The binder covers a patch of ribosome-binding factor A from Bacteroidota that runs from a helix, across a loop, to a set of strands and a second loop. The patch mixes polar side chains with aromatic and aliphatic ones. The binder is a nanobody, numbered sequentially along its chain rather than by an antibody scheme.

Target sequence: MESKRQRQVAEQIKRNFSLVLQQEGSYIYGPEPLVTVTEVHPTPDLSLCKIYVSIWNTDNKQDVIIKMNEEHQRLKNALAQRIRKHIRRIPAISFFIDETLDEMNRVETLFDRLEEEGQLPKE

Starting nanobody: EVQLVESGGGLVQAGGSLRLSCAASGFTVSDAVVYWYRQAPGKEREWVAAIKLLGGTYYADSVKGRFTISRDNSKNTVYLQMNSLKPEDTAVYYCNVFVMEDGLPRGRYWGQGTQVTVSS

Backbone model:
């Protein structure tokens, strides 16, 4: 589905945006949430990249996304500084929550709670 | 196999100091995002400090300038140095880690806590 060029751009953006979040994220959405980049999906013409993030350690994941959107230009500029040596034209970026890991964690937490209560079936 | 053991709590007079330790086994502390939380009787657990993967440190407003989080990779241990302690710092302190691999969390773990009591 994705071309070799799309995959190369995706990997560069994923690596560098992960570093941006590690360095600056706490100043945008606070130090408590943990935000990790799971996937980056560029369009075929490389004009836009969808950046998927997994969000942990907060009860309000939408607030994290809202704050990232409020600081969108700051985040794009920080990414551009890191990546312009590798990519001539920096795509537009957009942020999406990746909930696949959350579903796995939620099931795990429920099992832990049921085991504590002595109610988990062993089937 | 991941284990976290907090130690260093105790009874101290206001204005005193304590150093809490969170000794880790089953993972390398430089591969973790580490938080300190505390919980006073009858209150909700509250975040105190964090040390992130790149070594950046962060503090709740109530402890800034008094507490310092650090890690010693040779001892696989995270510390919380608490200075100028106040009675309102009285709580059970917990370390909490997200063990990271390839930039993603593989698990979240809590220690059992260490009691800090600050007398007037």
């Amino acid at each position: 589905m994705e071309s070799k060029r799309q995959r190369q751009v995706a990997e560069q953006i994923k690596r560098n945006f992960s570093l941006v979040l590690q360095q600056e994220g706490s100043y945008i959405y606070g130090p408590e949430p943990l935000v990790t980049v799971t996937e980056v999906h560029p369009t075929p013409d490389l004009s836009l990249c969808k950046i998927y993030v997994s969000i942990w350690n907060t009860d309000n994941k939408q607030d994290v996304i809202i704050k990232m959107n409020e600081e969108h230009q700051r985040l794009k500029n920080a990414l551009a500084q890191r990546i312009r040596k590798h990519i001539r034209r920096i795509p537009a970026i957009s942020f999406f929550i990746d909930e696949t890991l959350d579903e796995m964690n939620r099931v795990e937490t429920l099992f832990d709670r049921l085991e504590e209560e002595g109610q988990l079936p062993k089937e | 196999e991941v284990q976290l053991v907090e130690s260093g709590g105790g009874l101290v007079q206001a204005g005193g100091s304590l150093r809490l330790s969170c000794a880790a086994s089953g993972f390398t502390v430089s591969d973790a995002v580490v938080y300190w939380y505390r919980q006073a009787p009858g209150k909700e657990r509250e975040w105190v400090a964090a040390i992130k993967l790149l070594g950046g440190t962060y503090y709740a407003d109530s402890v800034k300038g008094r507490f310092t989080i650090s890690r010693d990779n040779s001892k696989n241990t995270v510390y919380l140095q608490m200075n100028s302690l106040k009675p309102e710092d009285t709580a059970v302190y917990y370390c909490n880690v997200f063990v990271m691999e390839d930039g993603l969390p593989r698990g979240r773990y809590w220690g059992q806590g260490t009691q800090v009591t600050v007398s007037s």

All structures and binding effects described here are computed, not measured. Each design mutates the best sequence so far, called the template, and is compared with it. Mutations are always in the binder.

## Design 1: Tyr35 and Phe98

This design combines Tyr35→Leu in CDR1 with Phe98→Glu in CDR3. Tyr35 lies against target Glu32 and hydrogen-bonds to its backbone, while Phe98 rests on target Leu34, Trp56 and Asn57.

Predicted affinity decreases sharply, and no reliable bound arrangement emerges. Leucine cannot make the hydrogen bond, and glutamate brings charge to a largely nonpolar spot, so either could be responsible.

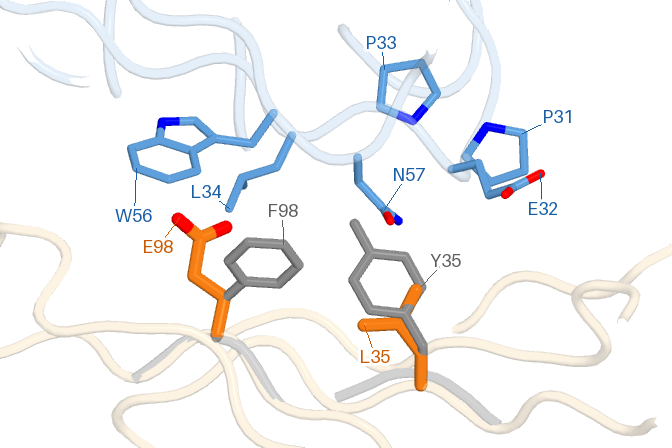
Tyr35→Leu and Phe98→Glu, laid onto the template's pose near target Glu32, Leu34 and Trp56, with old side chains gray, new ones orange and target residues blue. Throughout, dashed lines are the polar contacts of just the one model drawn; a bond that most other predictions lack is treated as absent in the text.

## Design 2: Arginine at 35

Tyr35→Arg alone replaces the ring that meets target Glu32.

The calculation strongly disfavors it and cannot place the binder with certainty. Arginine might seem a natural partner for glutamate, but tyrosine bonds to the backbone, so geometry probably matters more here than opposite charge.

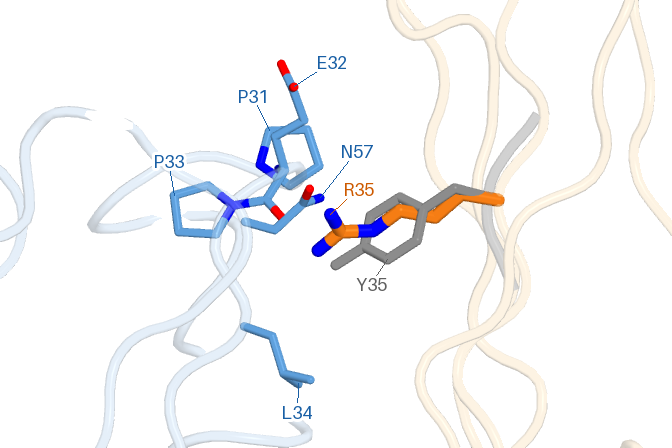
Tyr35→Arg, laid onto the template's pose beside target Pro31 to Leu34.

## Design 3: Histidine at 35

Tyr35→His offers a smaller aromatic ring in place of the one touching target Glu32.

Computed binding goes far down, again without a dependable pose. Histidine can donate a hydrogen bond, but it may be too short to reach the backbone.

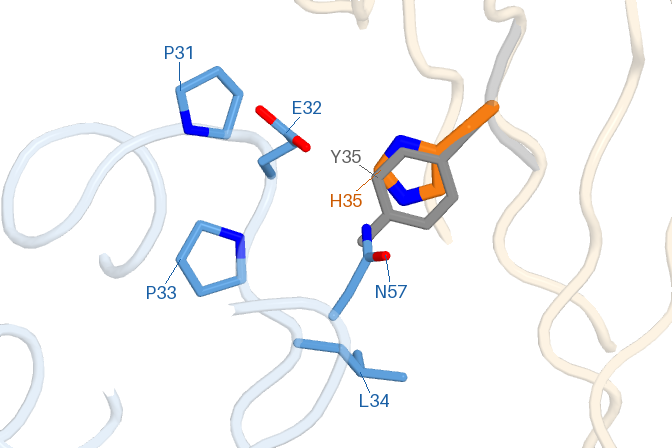
Tyr35→His, superimposed on the template's pose near target Glu32 and Asn57.

## Design 4: Aspartate at 35

Tyr35→Asp exchanges the same partner of target Glu32 for a short acid.

The modelled interaction gets much weaker, and the binder's placement is uncertain. Repulsion from Glu32 may contribute, but the simplest reading of all the substitutions here is that the site needs tyrosine's long ring and terminal hydroxyl.

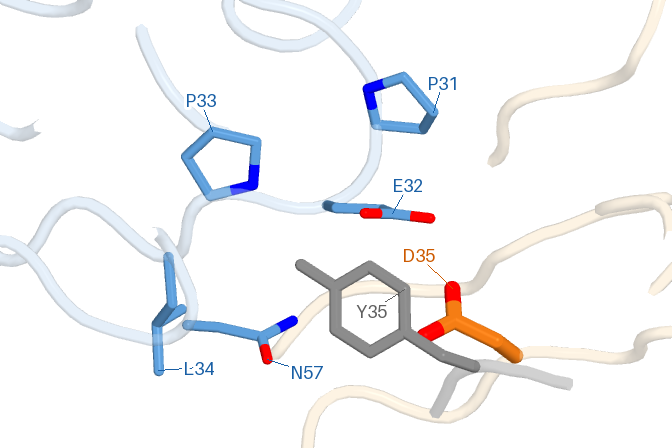
Tyr35→Asp with target Pro31 to Leu34 and Asn57.

## Design 5: Pro105

Pro105→Lys changes a CDR3 residue that sits against target Thr36 and Trp56.

Predicted affinity drops steeply, leaving no trustworthy complex to inspect. Proline both stiffens a loop and stacks well on tryptophan, and a flexible, charged lysine plausibly gives up both advantages.

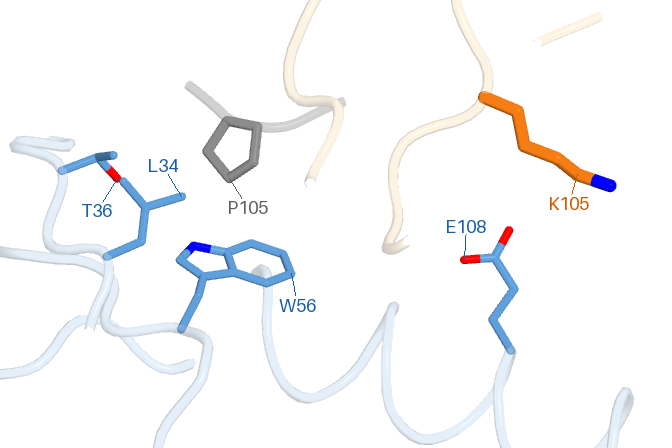
Pro105→Lys, laid onto the template's pose near target Leu34, Thr36 and Trp56.

## Design 6: Arg108

Arg108→Asn shortens a CDR3 side chain that hydrogen-bonds to target Asn57.

Computed binding is essentially unchanged. Asn108 makes no lasting contact with the target, while binder Tyr35 now leans on Asn57. The arginine's bond seems dispensable, perhaps because other binder residues also hold Asn57. The starting sequence remains the template.

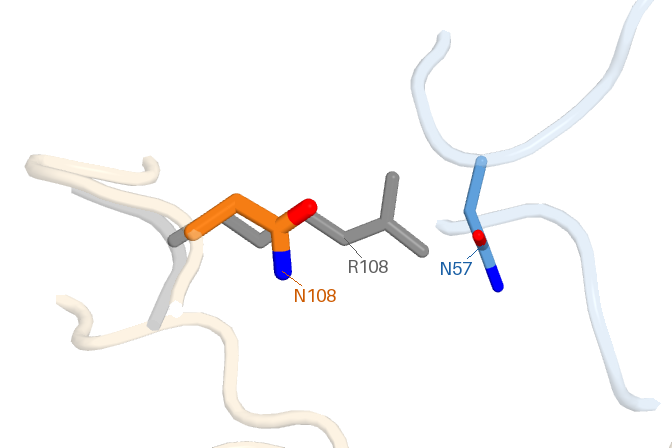
Arg108→Asn beside target Asn57.

## Design 7: Gly103

Gly103→Pro alters a CDR3 residue that only grazes target Thr36.

This design is heavily disfavored by the calculation, which finds no convincing pose. So faint a contact does not explain the loss. Glycine permits backbone angles that proline forbids, so the loop may be forced out of shape.

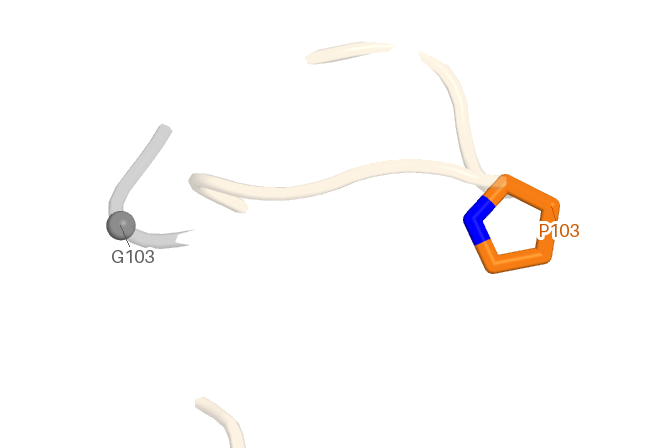
Gly103→Pro, laid onto the template's pose, with no target residue close enough to draw.

## Design 8: Tyr35 and Pro105

Tyr35→Asp is paired with Pro105→Gly. The original residues touch target Glu32 and target Thr36 and Trp56, respectively.

The modelled interaction is far weaker, with no well-defined docking. Asp35 alone already causes a large predicted loss, so this says little about glycine at 105.

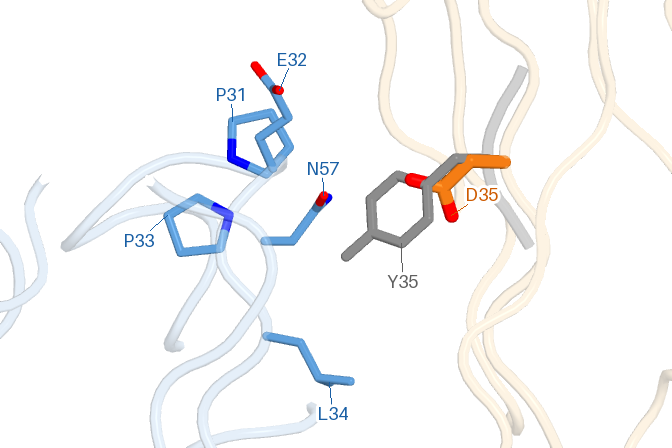
The Tyr35→Asp mutation of this pair, laid onto the template's pose near target Glu32.

## Design 9: Alanine at 53

Leu53→Ala trims a CDR2 side chain that rests on Gln22 in the target helix.

Computed binding falls a long way, and the pose becomes unreliable. That is a lot for so small a contact, suggesting that leucine may also support the shape of CDR2.

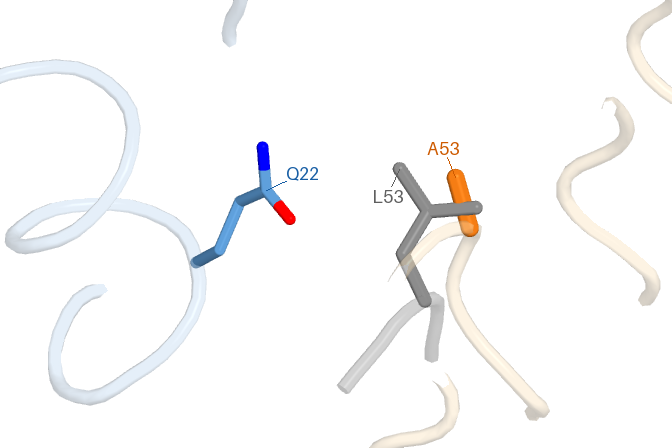
Leu53→Ala beside target Gln22.

## Design 10: Met100 and Leu104

Met100→Leu and Leu104→Ile are conservative CDR3 mutations. Met100 contacts target Leu34, and Leu104 contacts target Thr38.

Predicted affinity stays about level. Leu100 no longer holds steadily to the target, whereas Ile104 keeps Thr38 and also reaches target Leu101. The loss and gain may cancel, or both may be minor. Neither mutation is carried forward.

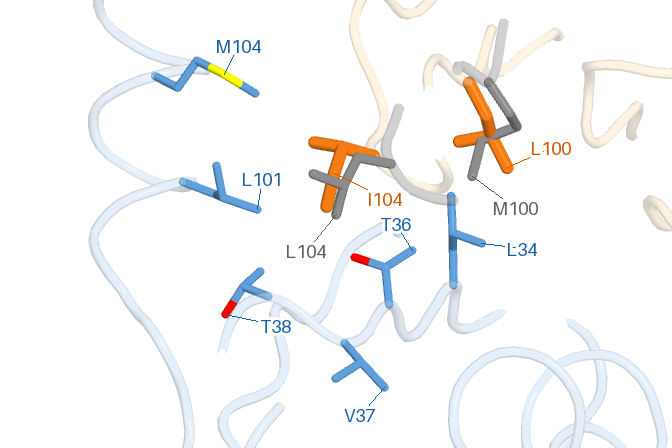
Met100→Leu and Leu104→Ile with target residues including Leu34, Thr38 and Leu101.

## Design 11: Phenylalanine at 58

Tyr58→Phe removes the hydroxyl from a CDR2 ring lying against target Ser26, Tyr27 and Pro31.

The calculation favors this design, and it becomes the template. Phe58 touches the same residues, so the contacts alone do not explain the gain. The hydroxyl had no evident hydrogen bond to the target, and removing it may spare the cost of partly burying a polar group.

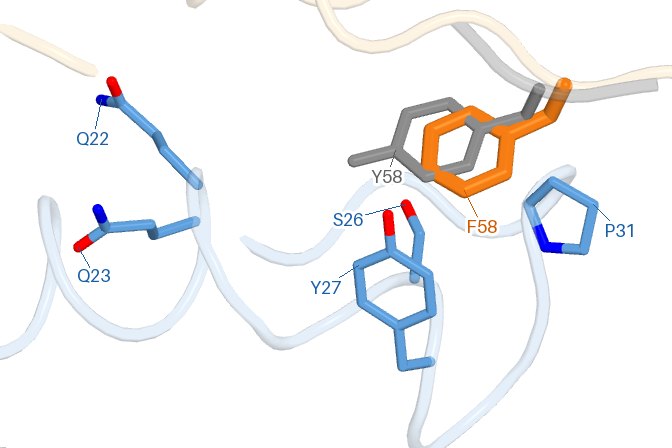
Tyr58→Phe beside target Ser26, Tyr27 and Pro31.

## Design 12: Valine at 53

On the Phe58 template, Leu53→Val shortens the side chain next to target Gln22.

The modelled interaction gets weaker. Val53 has no persistent target contact. Binder Lys52 also stops pressing on target Pro31, and binder Leu104 leaves target Thr38. Together with the alanine result, this suggests that leucine's length helps seat the binder as a whole.

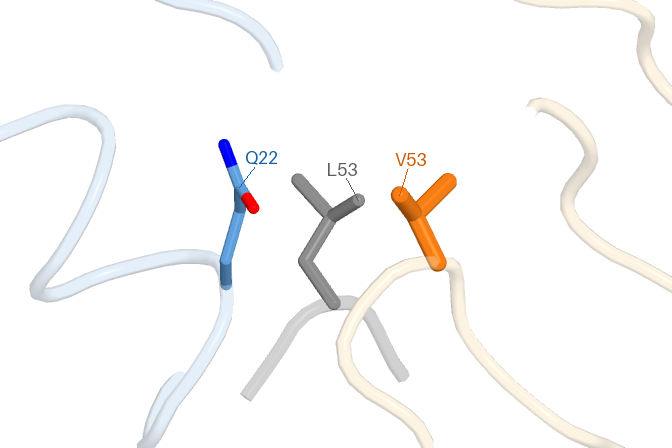
Leu53→Val beside target Gln22.

## Design 13: Gly56 and Arg108

Gly56→Leu in CDR2 comes with Arg108→Gln in CDR3. Gly56 has no regular contact with the target, and Arg108 hydrogen-bonds to target Asn57.

Predicted affinity increases, and both mutations join Phe58 in the template. Leu56 now lies against target Gln23, while Gln108 only brushes Asn57. Added packing on the helix is a plausible source of the gain, but neither mutation is tested alone, so the credit belongs to the pair.

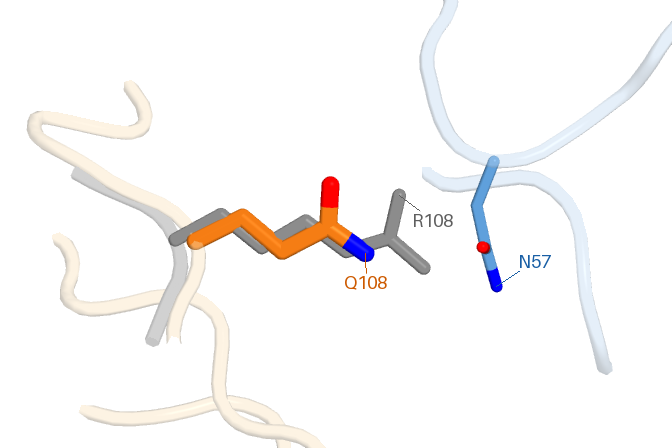
The Arg108→Gln mutation of this pair, beside target Asn57.

## Design 14: Asn96

Asn96→Gln lengthens a CDR3 side chain that makes only marginal contact with target Asn57.

Computed binding hardly moves, and the template keeps Asn96. Gln96 does reach far enough to hydrogen-bond to Asn57. The bond may merely repay the cost of shedding water and ordering a longer side chain.

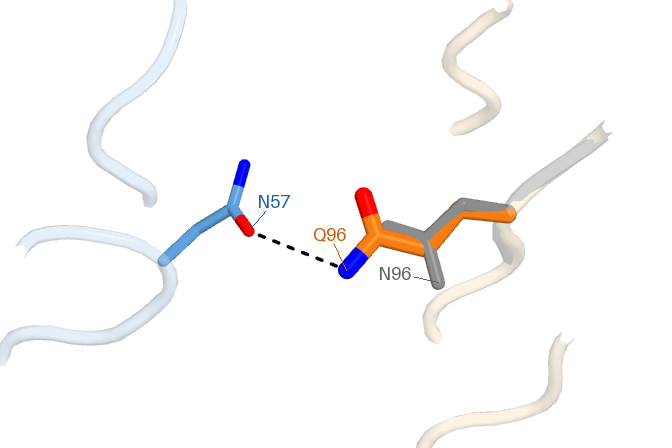
Asn96→Gln beside target Asn57, with the old binder laid onto the new pose.

## Design 15: Aspartate at 58

Phe58→Asp puts a small acid in place of the ring covering target Ser26, Tyr27 and Pro31.

Predicted affinity decreases, so Phe58 stays. Asp58 hydrogen-bonds to Ser26 but gives up the ring's packing. Binder Lys52 loses both its bond to Ser26 and its packing against Pro31, and binder Leu54 parts from target Gln23. As with tyrosine versus phenylalanine, this site appears to prefer nonpolar surface to added polarity.

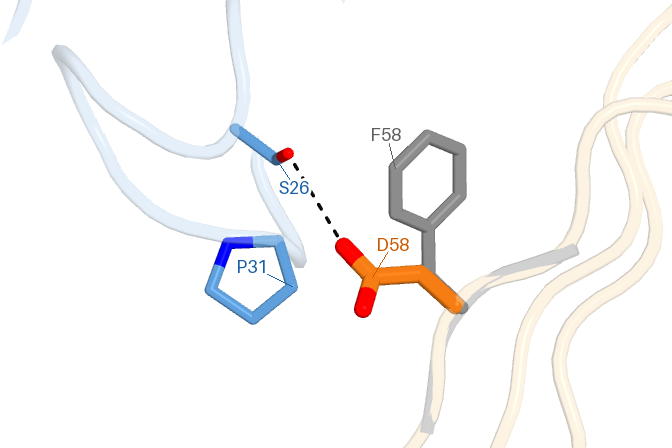
Phe58→Asp near target Ser26 and Pro31, with the old binder laid onto the new pose.

## What the predictions favor

The best sequence is design 13, which carries Tyr58→Phe, Gly56→Leu and Arg108→Gln. Its computed binding is far stronger than that of the starting nanobody, and its interface is predicted with confidence.

Final nanobody: EVQLVESGGGLVQAGGSLRLSCAASGFTVSDAVVYWYRQAPGKEREWVAAIKLLGLTFYADSVKGRFTISRDNSKNTVYLQMNSLKPEDTAVYYCNVFVMEDGLPRGQYWGQGTQVTVSS

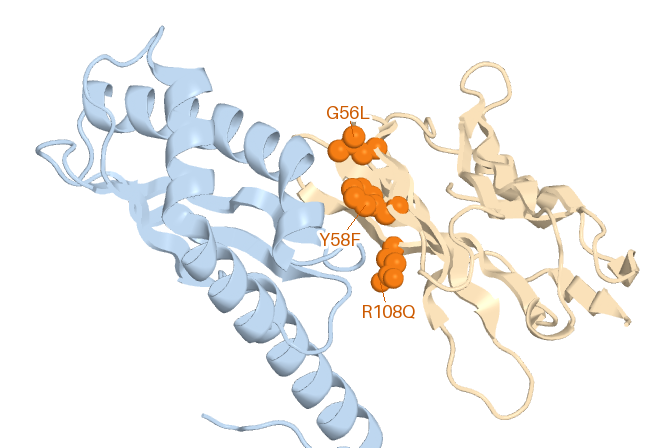
The whole final complex, with the target pale blue, the binder pale orange and the side chains that differ from the start as orange spheres.

At the target's Pro31–Glu32 loop, the predictions favor tyrosine at binder position 35, packed on Glu32 and bonded to its backbone. Arginine, histidine and aspartate are all strongly disfavored there. Binder Tyr37 hydrogen-bonds to target Glu32 and Asn57, Trp47 covers Pro31 and Glu32, and Lys52 bonds to Ser26 and the Pro31 backbone. These residues are never varied, so their importance is inferred from contacts alone.

Along the target helix, the calculation prefers nonpolar side chains: phenylalanine at binder position 58 over Ser26, Tyr27 and neighboring Pro31, and leucines at 54 and 56 against the Gln22–Gln23 stretch. Leucine at 53 is favored over shorter residues, although it is not a steady contact in the final model.

Target Leu34, Thr36 and Trp56 form a platform for binder Phe98, Met100 and Pro105. The predictions favor keeping this face nonpolar and leaving Gly103 and Pro105 in place, while tolerating the paired conservative mutations at 100 and 104. Binder positions 96 and 108 look permissive, since gaining or losing a hydrogen bond to target Asn57 there has little computed effect. The changes to avoid are replacing contact rings with charged groups, shortening Leu53 and forcing proline into position 103.